The target was ribonuclease P protein component 1 from Thermoplasmata, or possibly one domain of it, a subunit of the enzyme that trims precursor tRNAs. The site examined was a patch of β-strands and adjoining loops.

Target sequence: MKAGDFRRRELIGLEVEIVQATCASYLEIRGKVVDETRNTFVIEHEGAEKVVPKECCEFLFREGSHAFKVSGKDIKFRPEDRIKKVR

The binder was a 126-residue nanobody (VHH), for which the starting model gave no confident binding pose.

Starting sequence: QVQLQESGGGLVQAGGSLRLSCAASGGTSPFSAMAWFRQAPGKAREFAAGISASGDNIDYEDSVKGRFTISRDNAKNTMYLQMNSLKPEDTAVYYCAATYFTDVTFRDLDVMAAYWGKGTQVTVSS

This is the structural model for those sequences.
């Protein structure tokens, strides 16, 4: 999957890692995406749910043997709403 | 932000030894997997050795098995590569790579790793 296609797919269920963040407390949060809102991901990290804002973070998502990096600014809105906004 | 920095490269005669270090900064947790890759001039980057967070799982490329030993010190957040019985064909830039993703095959870190060092040159003369 090319990185540009992430806007047209659901990210819930993927393994994710925060690889850059303006707030250091979000760095090293990693795990499974369990929910997504307009401006956040909910990530199951070490048995607890963490709410992570999209806009200040850069994410590395994993699907099987593939990984792709996404800036949180580029994935605002939920998947269904992103399709309507990507023009 | 997490950064990886290799050190310990240099020029050595065939049959000699070097010890490479890869120090991580900007993070507090041990990586789930770390590996050494190497790239000789004009060739694709290739896997050399990998190690799990616990150190219990280790893999080597066949051409270095028995000569190279990978290890890590999680208190120092540092990975090492002891290279013995060096050969001219070991000449390459050596890169460290790391991921927090679980259950990643070490060889797949070439496309899966979020963190890479800038590399350290190893030159083995005959």
């Amino acid at each position: 999957m090319k990185a540009g296609d992430f806007r047209r797919r659901e990210l819930i269920g993927l393994e994710v890692e925060i690889v850059q963040a303006t707030c250091a407390s979000y760095l090293e949060i990693r795990g499974k995406v369990v929910d997504e809102t307009r401006n956040t991901f909910v990530i199951e990290h070490e048995g607890a749910e963490k709410v992570v804002p999209k806009e200040c973070c850069e994410f590395l998502f994993r699907e099987g043997s593939h990984a792709f990096k996404v800036s949180g600014k580029d994935i605002k809105f939920r998947p269904e709403d992103r399709i309507k906004k990507v023009r | 932000q997490v950064q990886l920095q290799e050190s310990g490269g240099g020029l050595v005669q065939a049959g000699g030894s070097l010890r490479l270090s890869c120090a991580a900064s900007g993070g507090t947790s041990p990586f789930s997997a770390m590996a050494w890759f190497r790239q000789a001039p004009g060739k694709a980057r290739e896997f050399a050795a990998g190690i799990s967070a616990s150190g219990d799982n280790i893999d080597y490329e066949d051409s270095v098995k028995g000569r190279f030993t990978i290890s890590r010190d999680n208190a120092k957040n540092t990975m090492y590569l002891q290279m013995n019985s060096l050969k001219p064909e070991d000449t390459a830039v050596y890169y460290c790579a790391a991921t927090y993703f679980t259950d990643v095959t070490f060889r797949d870190l070439d496309v899966m790793a979020a963190y890479w060092g800038k590399g350290t040159q190893v030159t083995v003369s005959s």

On the target, the site comprised Glu15 to Val19, Leu60 to Arg62, His66 and Ala67 in strands, and Arg30, Glu46, Gly64 and Ser65 in loops. Numbering is sequential along each chain and follows no antibody scheme. All structures and outcomes were computed, and no affinity was measured. Each nanobody mutant was built on and compared with the reference, the best design up to that point.

G26L, in CDR1, left computed binding about the same. Replacing glycine added a hydrophobic side chain, but Leu26 found no lasting contact with the target. The starting design remained the reference.

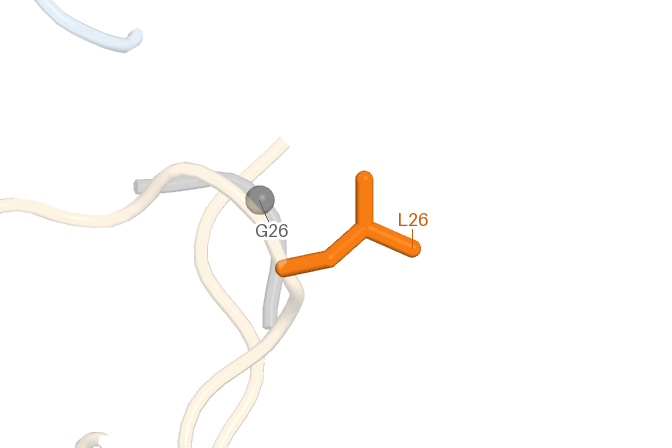
G26L, with the old residue in gray overlaid on the new pose and the new side chain in orange; target residues, blue in the close-ups, are too distant to appear here. In every panel, a dashed line is a polar contact in that particular model; some don't hold up in repeat predictions, and the text doesn't count them.

Y100W/D110L, in CDR3, ranked lower and was dropped. It enlarged an aromatic side chain and removed a negative charge. Neither mutant nor reference had a reliable pose, so contacts could not explain the decline.

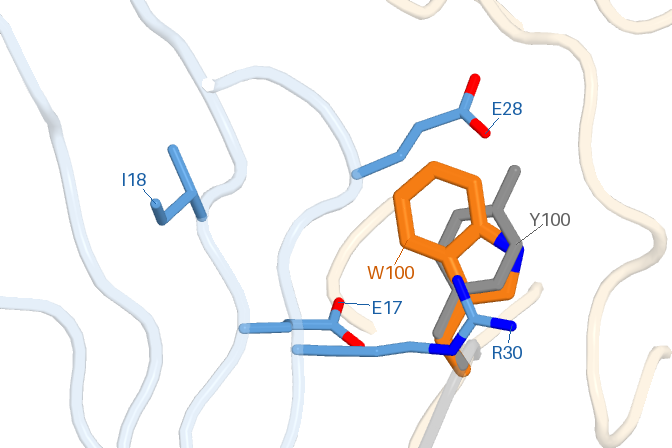
Y100W with target residues Glu17, Ile18, Glu28 and Arg30.

Y100W/D103N/Y115H, all in CDR3, was predicted to bind more tightly and became the reference. A defined pose emerged, in which Trp100 hydrogen-bonded through its backbone to target Glu17 and Arg30 and lay against target Glu28. His115 rested on target Val19, while Asn103 only grazed target Arg62. Losing the charge of Asp103 may have eased the approach to a glutamate-rich strand, but no substitution was isolated, and Y100W had also been part of the preceding, lower-ranked mutant.

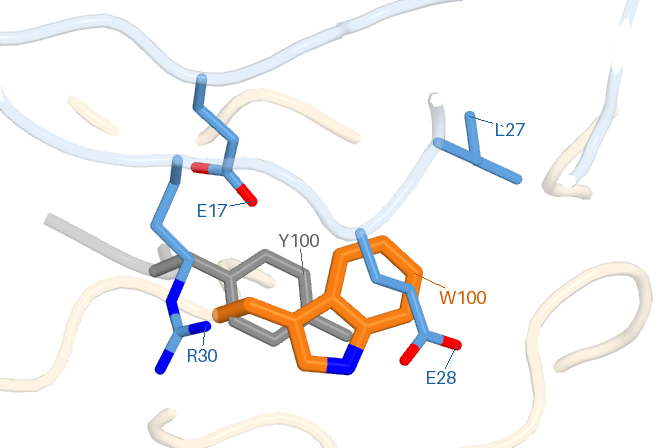
Y100W with target residues Glu17, Leu27, Glu28 and Arg30.

V111N, in CDR3, made little difference to the ranking and was not kept. Valine and asparagine both just brushed target Ser65 and Ala67, suggesting a peripheral position that tolerated either polarity. Elsewhere, gains at target Glu15, Glu17 and Leu60 came with the loss of packing by binder Ala114 and His115.

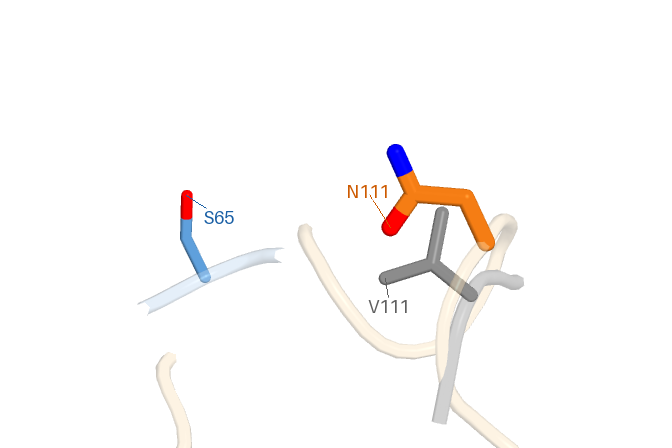
V111N beside target Ser65.

With A114L, also in CDR3, computed binding went up, and the substitution was carried forward. Ala114 had lain against target Glu17, whereas the longer leucine reached target Val19, plausibly a better partner for a nonpolar side chain. Binder Ser29 also gained hydrogen bonds to target Arg30 and Glu46, and Trp100 packed against target Glu17. Contacts from binder Gln1 to target Gln20 and Ala21, and from binder Thr28 to target Glu28, were lost, so the effect extended beyond the substituted position.

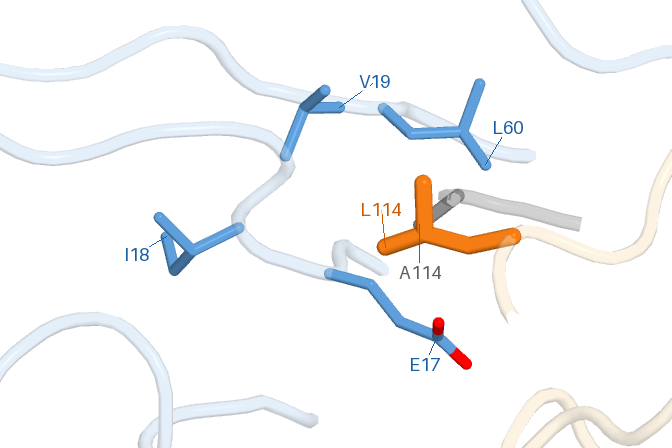
A114L with target residues Glu17, Ile18, Val19 and Leu60.

T99I, in CDR3, was expected to reduce affinity sharply and was rejected. The hydroxyl of Thr99 had hydrogen-bonded to target Glu17, and with isoleucine the model no longer settled on a pose. Isoleucine keeps the β-branch but cannot donate a side-chain hydrogen bond, so it probably left the carboxylate facing a bulkier, nonpolar neighbor.

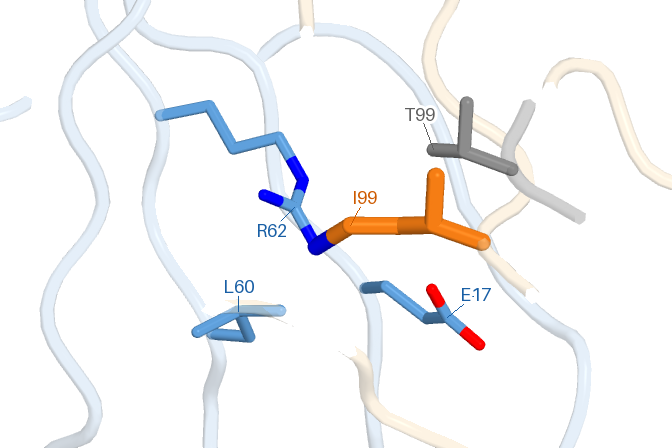
T99I with target residues Glu17, Leu60 and Arg62.

The CDR3 mutant F101I/N103T/V104F ranked far lower and was discarded. In the reference, Phe101 lay across target Glu15, Val16, Glu17, Leu60 and Arg62, the backbone of Asn103 bonded to Arg62, and Val104 was at the margin of that arginine. The mutant could not be placed with confidence. Loss of the broad, flat ring was a plausible cause, though it could not be separated from the other two changes.

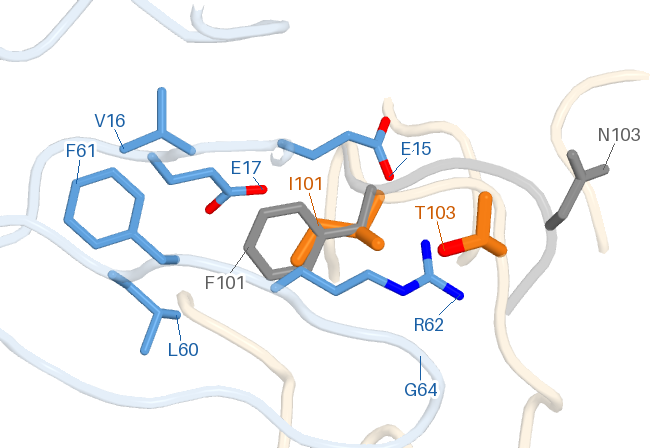
F101I and N103T overlaid on the reference pose, with target residues including Glu15, Glu17, Leu60 and Arg62.

T99N/N103W/L114F was predicted to bind much more weakly and was not retained. It altered three CDR3 residues that had engaged target Glu17, Arg62 and Val19, respectively, and no dependable pose remained. Asparagine can donate hydrogen bonds but has a different reach from threonine, and the two aromatic rings added considerable bulk. Any of these could have disturbed the fit.

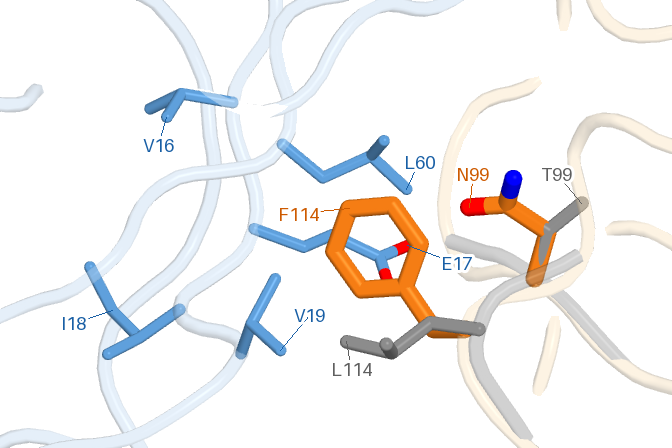
L114F and T99N overlaid on the reference pose, with target residues including Glu17, Val19 and Leu60.

For F101W alone, computed binding fell steeply, and the reference stood. The extensive packing of Phe101 between the two target strands gave way to an uncertain pose. Aromatic character was therefore not sufficient, and the larger indole probably did not fit the space that held the phenyl ring.

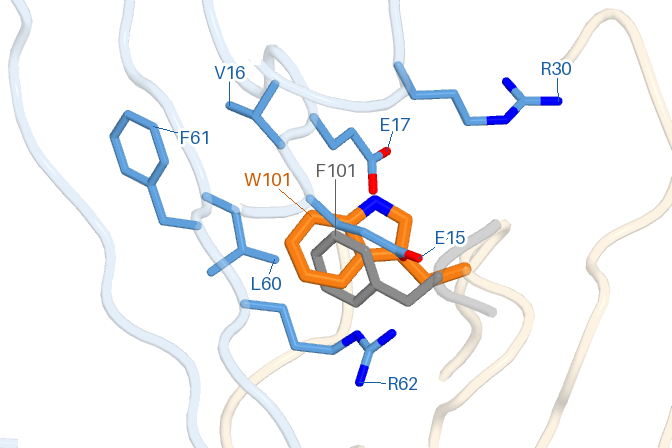
F101W with target residues including Glu15, Val16, Glu17, Leu60 and Arg62.

F101L/L114V also ranked far lower and was dropped. Both positions stayed hydrophobic, but their packing on the target strands was replaced by a model with no reliable placement. Leucine lacks the flat face of phenylalanine, and valine has less reach toward target Val19. Together with the earlier mutants at position 101, this suggested a need for a particular shape, although the valine may have contributed.

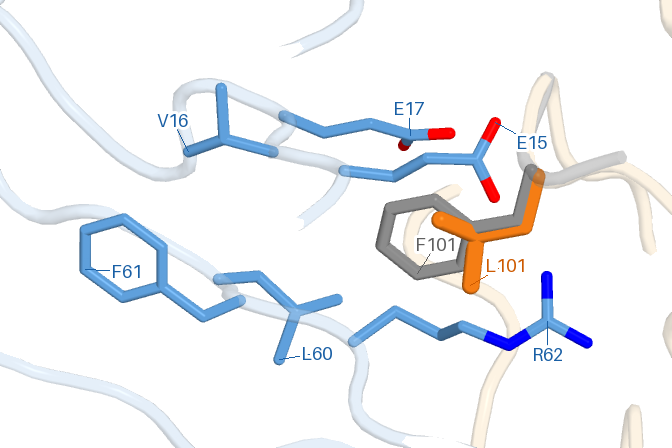
F101L overlaid on the reference pose, with target residues including Glu15, Glu17, Leu60 and Arg62.

V104D/L114H was expected to reduce affinity greatly and was rejected. His114 kept the contact with target Val19 and added target Leu60, while Asp104 made no persistent contact, even with the arginine that valine had grazed. Binder Thr102 gained a hydrogen bond to target Arg62, but Thr99 and Trp100 lost theirs to target Glu17, and Asn103 lost its bond to Arg62. The new packing apparently did not compensate for this disruption.

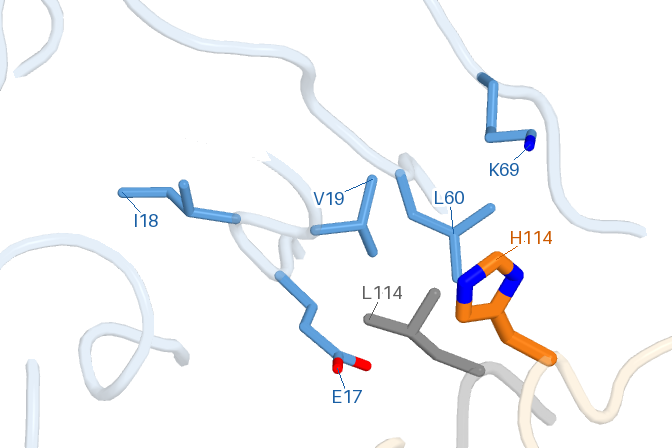
L114H with target residues including Glu17, Val19 and Leu60.

S29N/D108N/L114G, spanning CDR1 and CDR3, ranked lower and was not adopted. Ser29 had bonded to target Arg30 and Glu46, whereas Asn29 engaged target Glu28 instead. Gly114, having no side chain, only skimmed the surface around target Val19, and position 108 stayed at the fringe of target Ser65. Binder Gln1 and Thr28 regained their earlier contacts, but Thr102 lost its hydrogen bond and packing with target Glu15. The changes at 29 and 114 were both plausible causes.

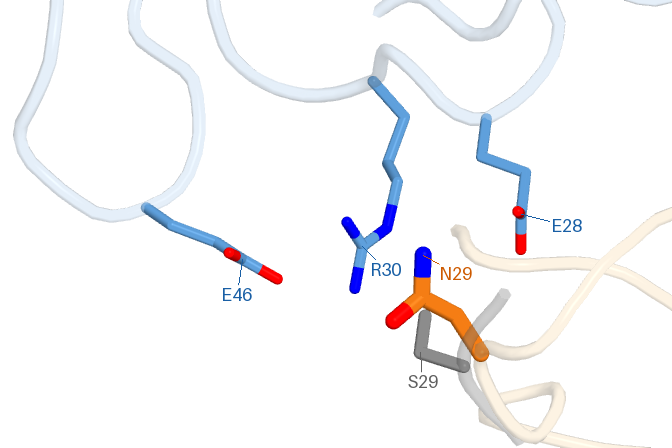
S29N, with the old binder overlaid on the new pose, and target residues Glu28, Arg30 and Glu46.

L114I was predicted to bind more weakly, so leucine was retained. Ile114 still met target Val19 and also touched target Glu17, but binder Trp100 lost its packing on that glutamate. Since the two side chains are isomers, the difference pointed to shape, with branching closer to the backbone perhaps shifting the loop.

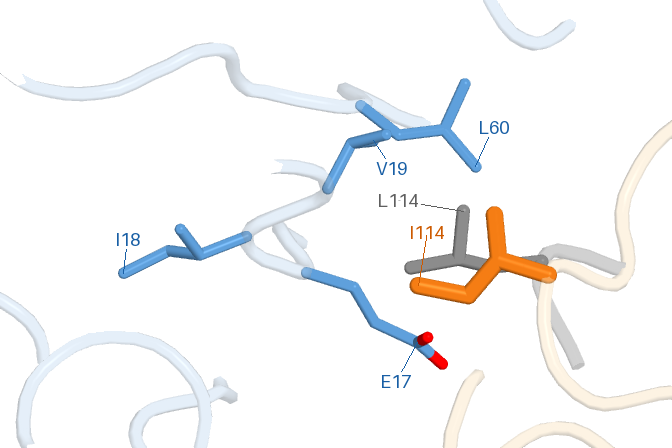
L114I with target residues Glu17, Ile18, Val19 and Leu60.

With V104E, computed binding went down markedly, and the mutant was discarded. Val104 had made only slight contact with target Arg62, yet glutamate left the complex without a convincing pose, despite the opportunity for a salt bridge. Direct contacts did not explain so large an effect. Every mutant that replaced this valine fared badly, so it may have supported the conformation of CDR3.

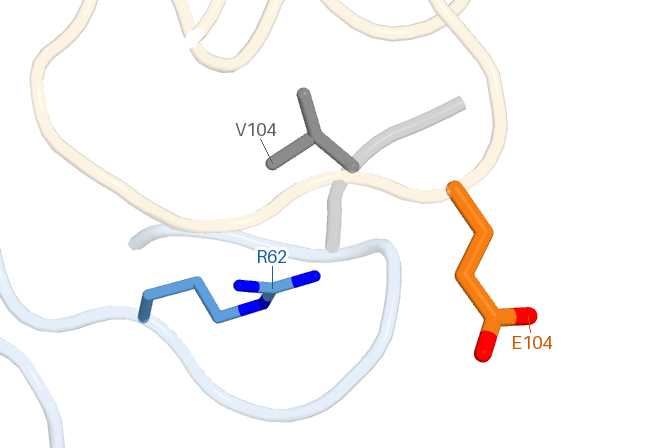
V104E overlaid on the reference pose, beside target Arg62.

G27A/M112L was expected to enhance affinity and became the reference. In CDR3, Met112 had lain against target Ser65 and His66, while Leu112 packed on His66 and the nonpolar Ala67. In CDR1, position 27 stayed clear of the target, but neighboring Thr28 gained a hydrogen bond to target Arg30. Alanine may have stiffened CDR1 and leucine may have fitted more snugly, but neither was tested alone.

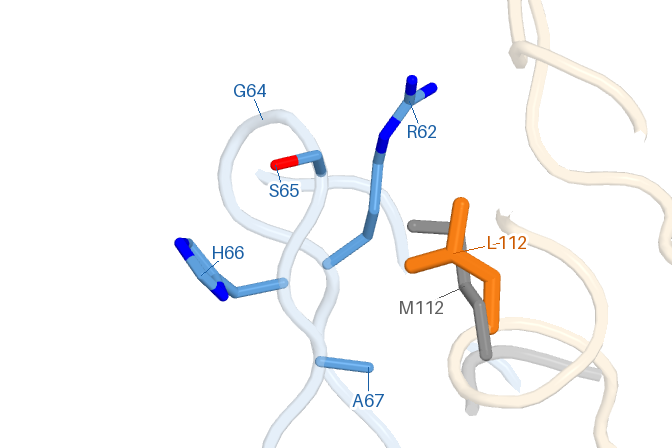
M112L with target residues including Ser65, His66 and Ala67.

F106L/V111N, in CDR3, ranked about level with the reference and was not kept. Position 106 had no regular contact with the target as either residue, and position 111 again only brushed target Ser65 and Ala67. Binder Leu114 gained packing on target Leu60 while Thr28 lost its bond to target Arg30, with no clear net effect.

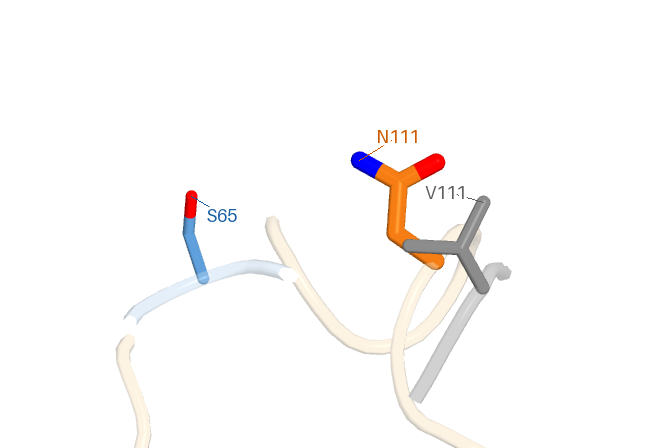
V111N beside target Ser65.

The best design overall was G27A/Y100W/D103N/M112L/A114L/Y115H. It ranked far higher than the starting nanobody, and its interface was predicted with moderate confidence.

Final sequence: QVQLQESGGGLVQAGGSLRLSCAASGATSPFSAMAWFRQAPGKAREFAAGISASGDNIDYEDSVKGRFTISRDNAKNTMYLQMNSLKPEDTAVYYCAATWFTNVTFRDLDVLALHWGKGTQVTVSS

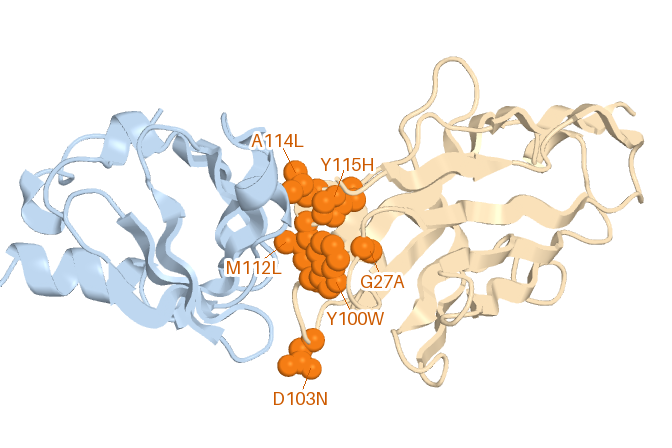
The final complex, with the target in pale blue, the binder in pale orange and side chains that differ from the start as orange spheres.

The predictions favored a binder that laid CDR3 along the target strand bearing Glu15 and Glu17. Binder Thr99 and His115 hydrogen-bonded to Glu17, and Thr102 to Glu15, while the backbone of residues 100, 102 and 103 bonded to target Glu17, Glu15 and Arg62. Phenylalanine at 101 provided the broadest packing, and Trp100 rested on target Arg30. Leucines were favored at 114, against target Glu17 and Val19, and at 112, against target His66 and Ala67, although the latter was never isolated. In CDR1, the small hydroxyl side chains of Thr28 and Ser29 suited target Arg30 and Glu46.

The predictions argued against removing the hydroxyl at binder position 99, changing the size or shape of Phe101, shortening or β-branching Leu114, and placing an acidic residue at 104. Substitutions at 26, 106 and 111 offered little. Overall, the models favored hydrogen-bond donors facing the target's glutamates, with closely fitted hydrophobic side chains beside them.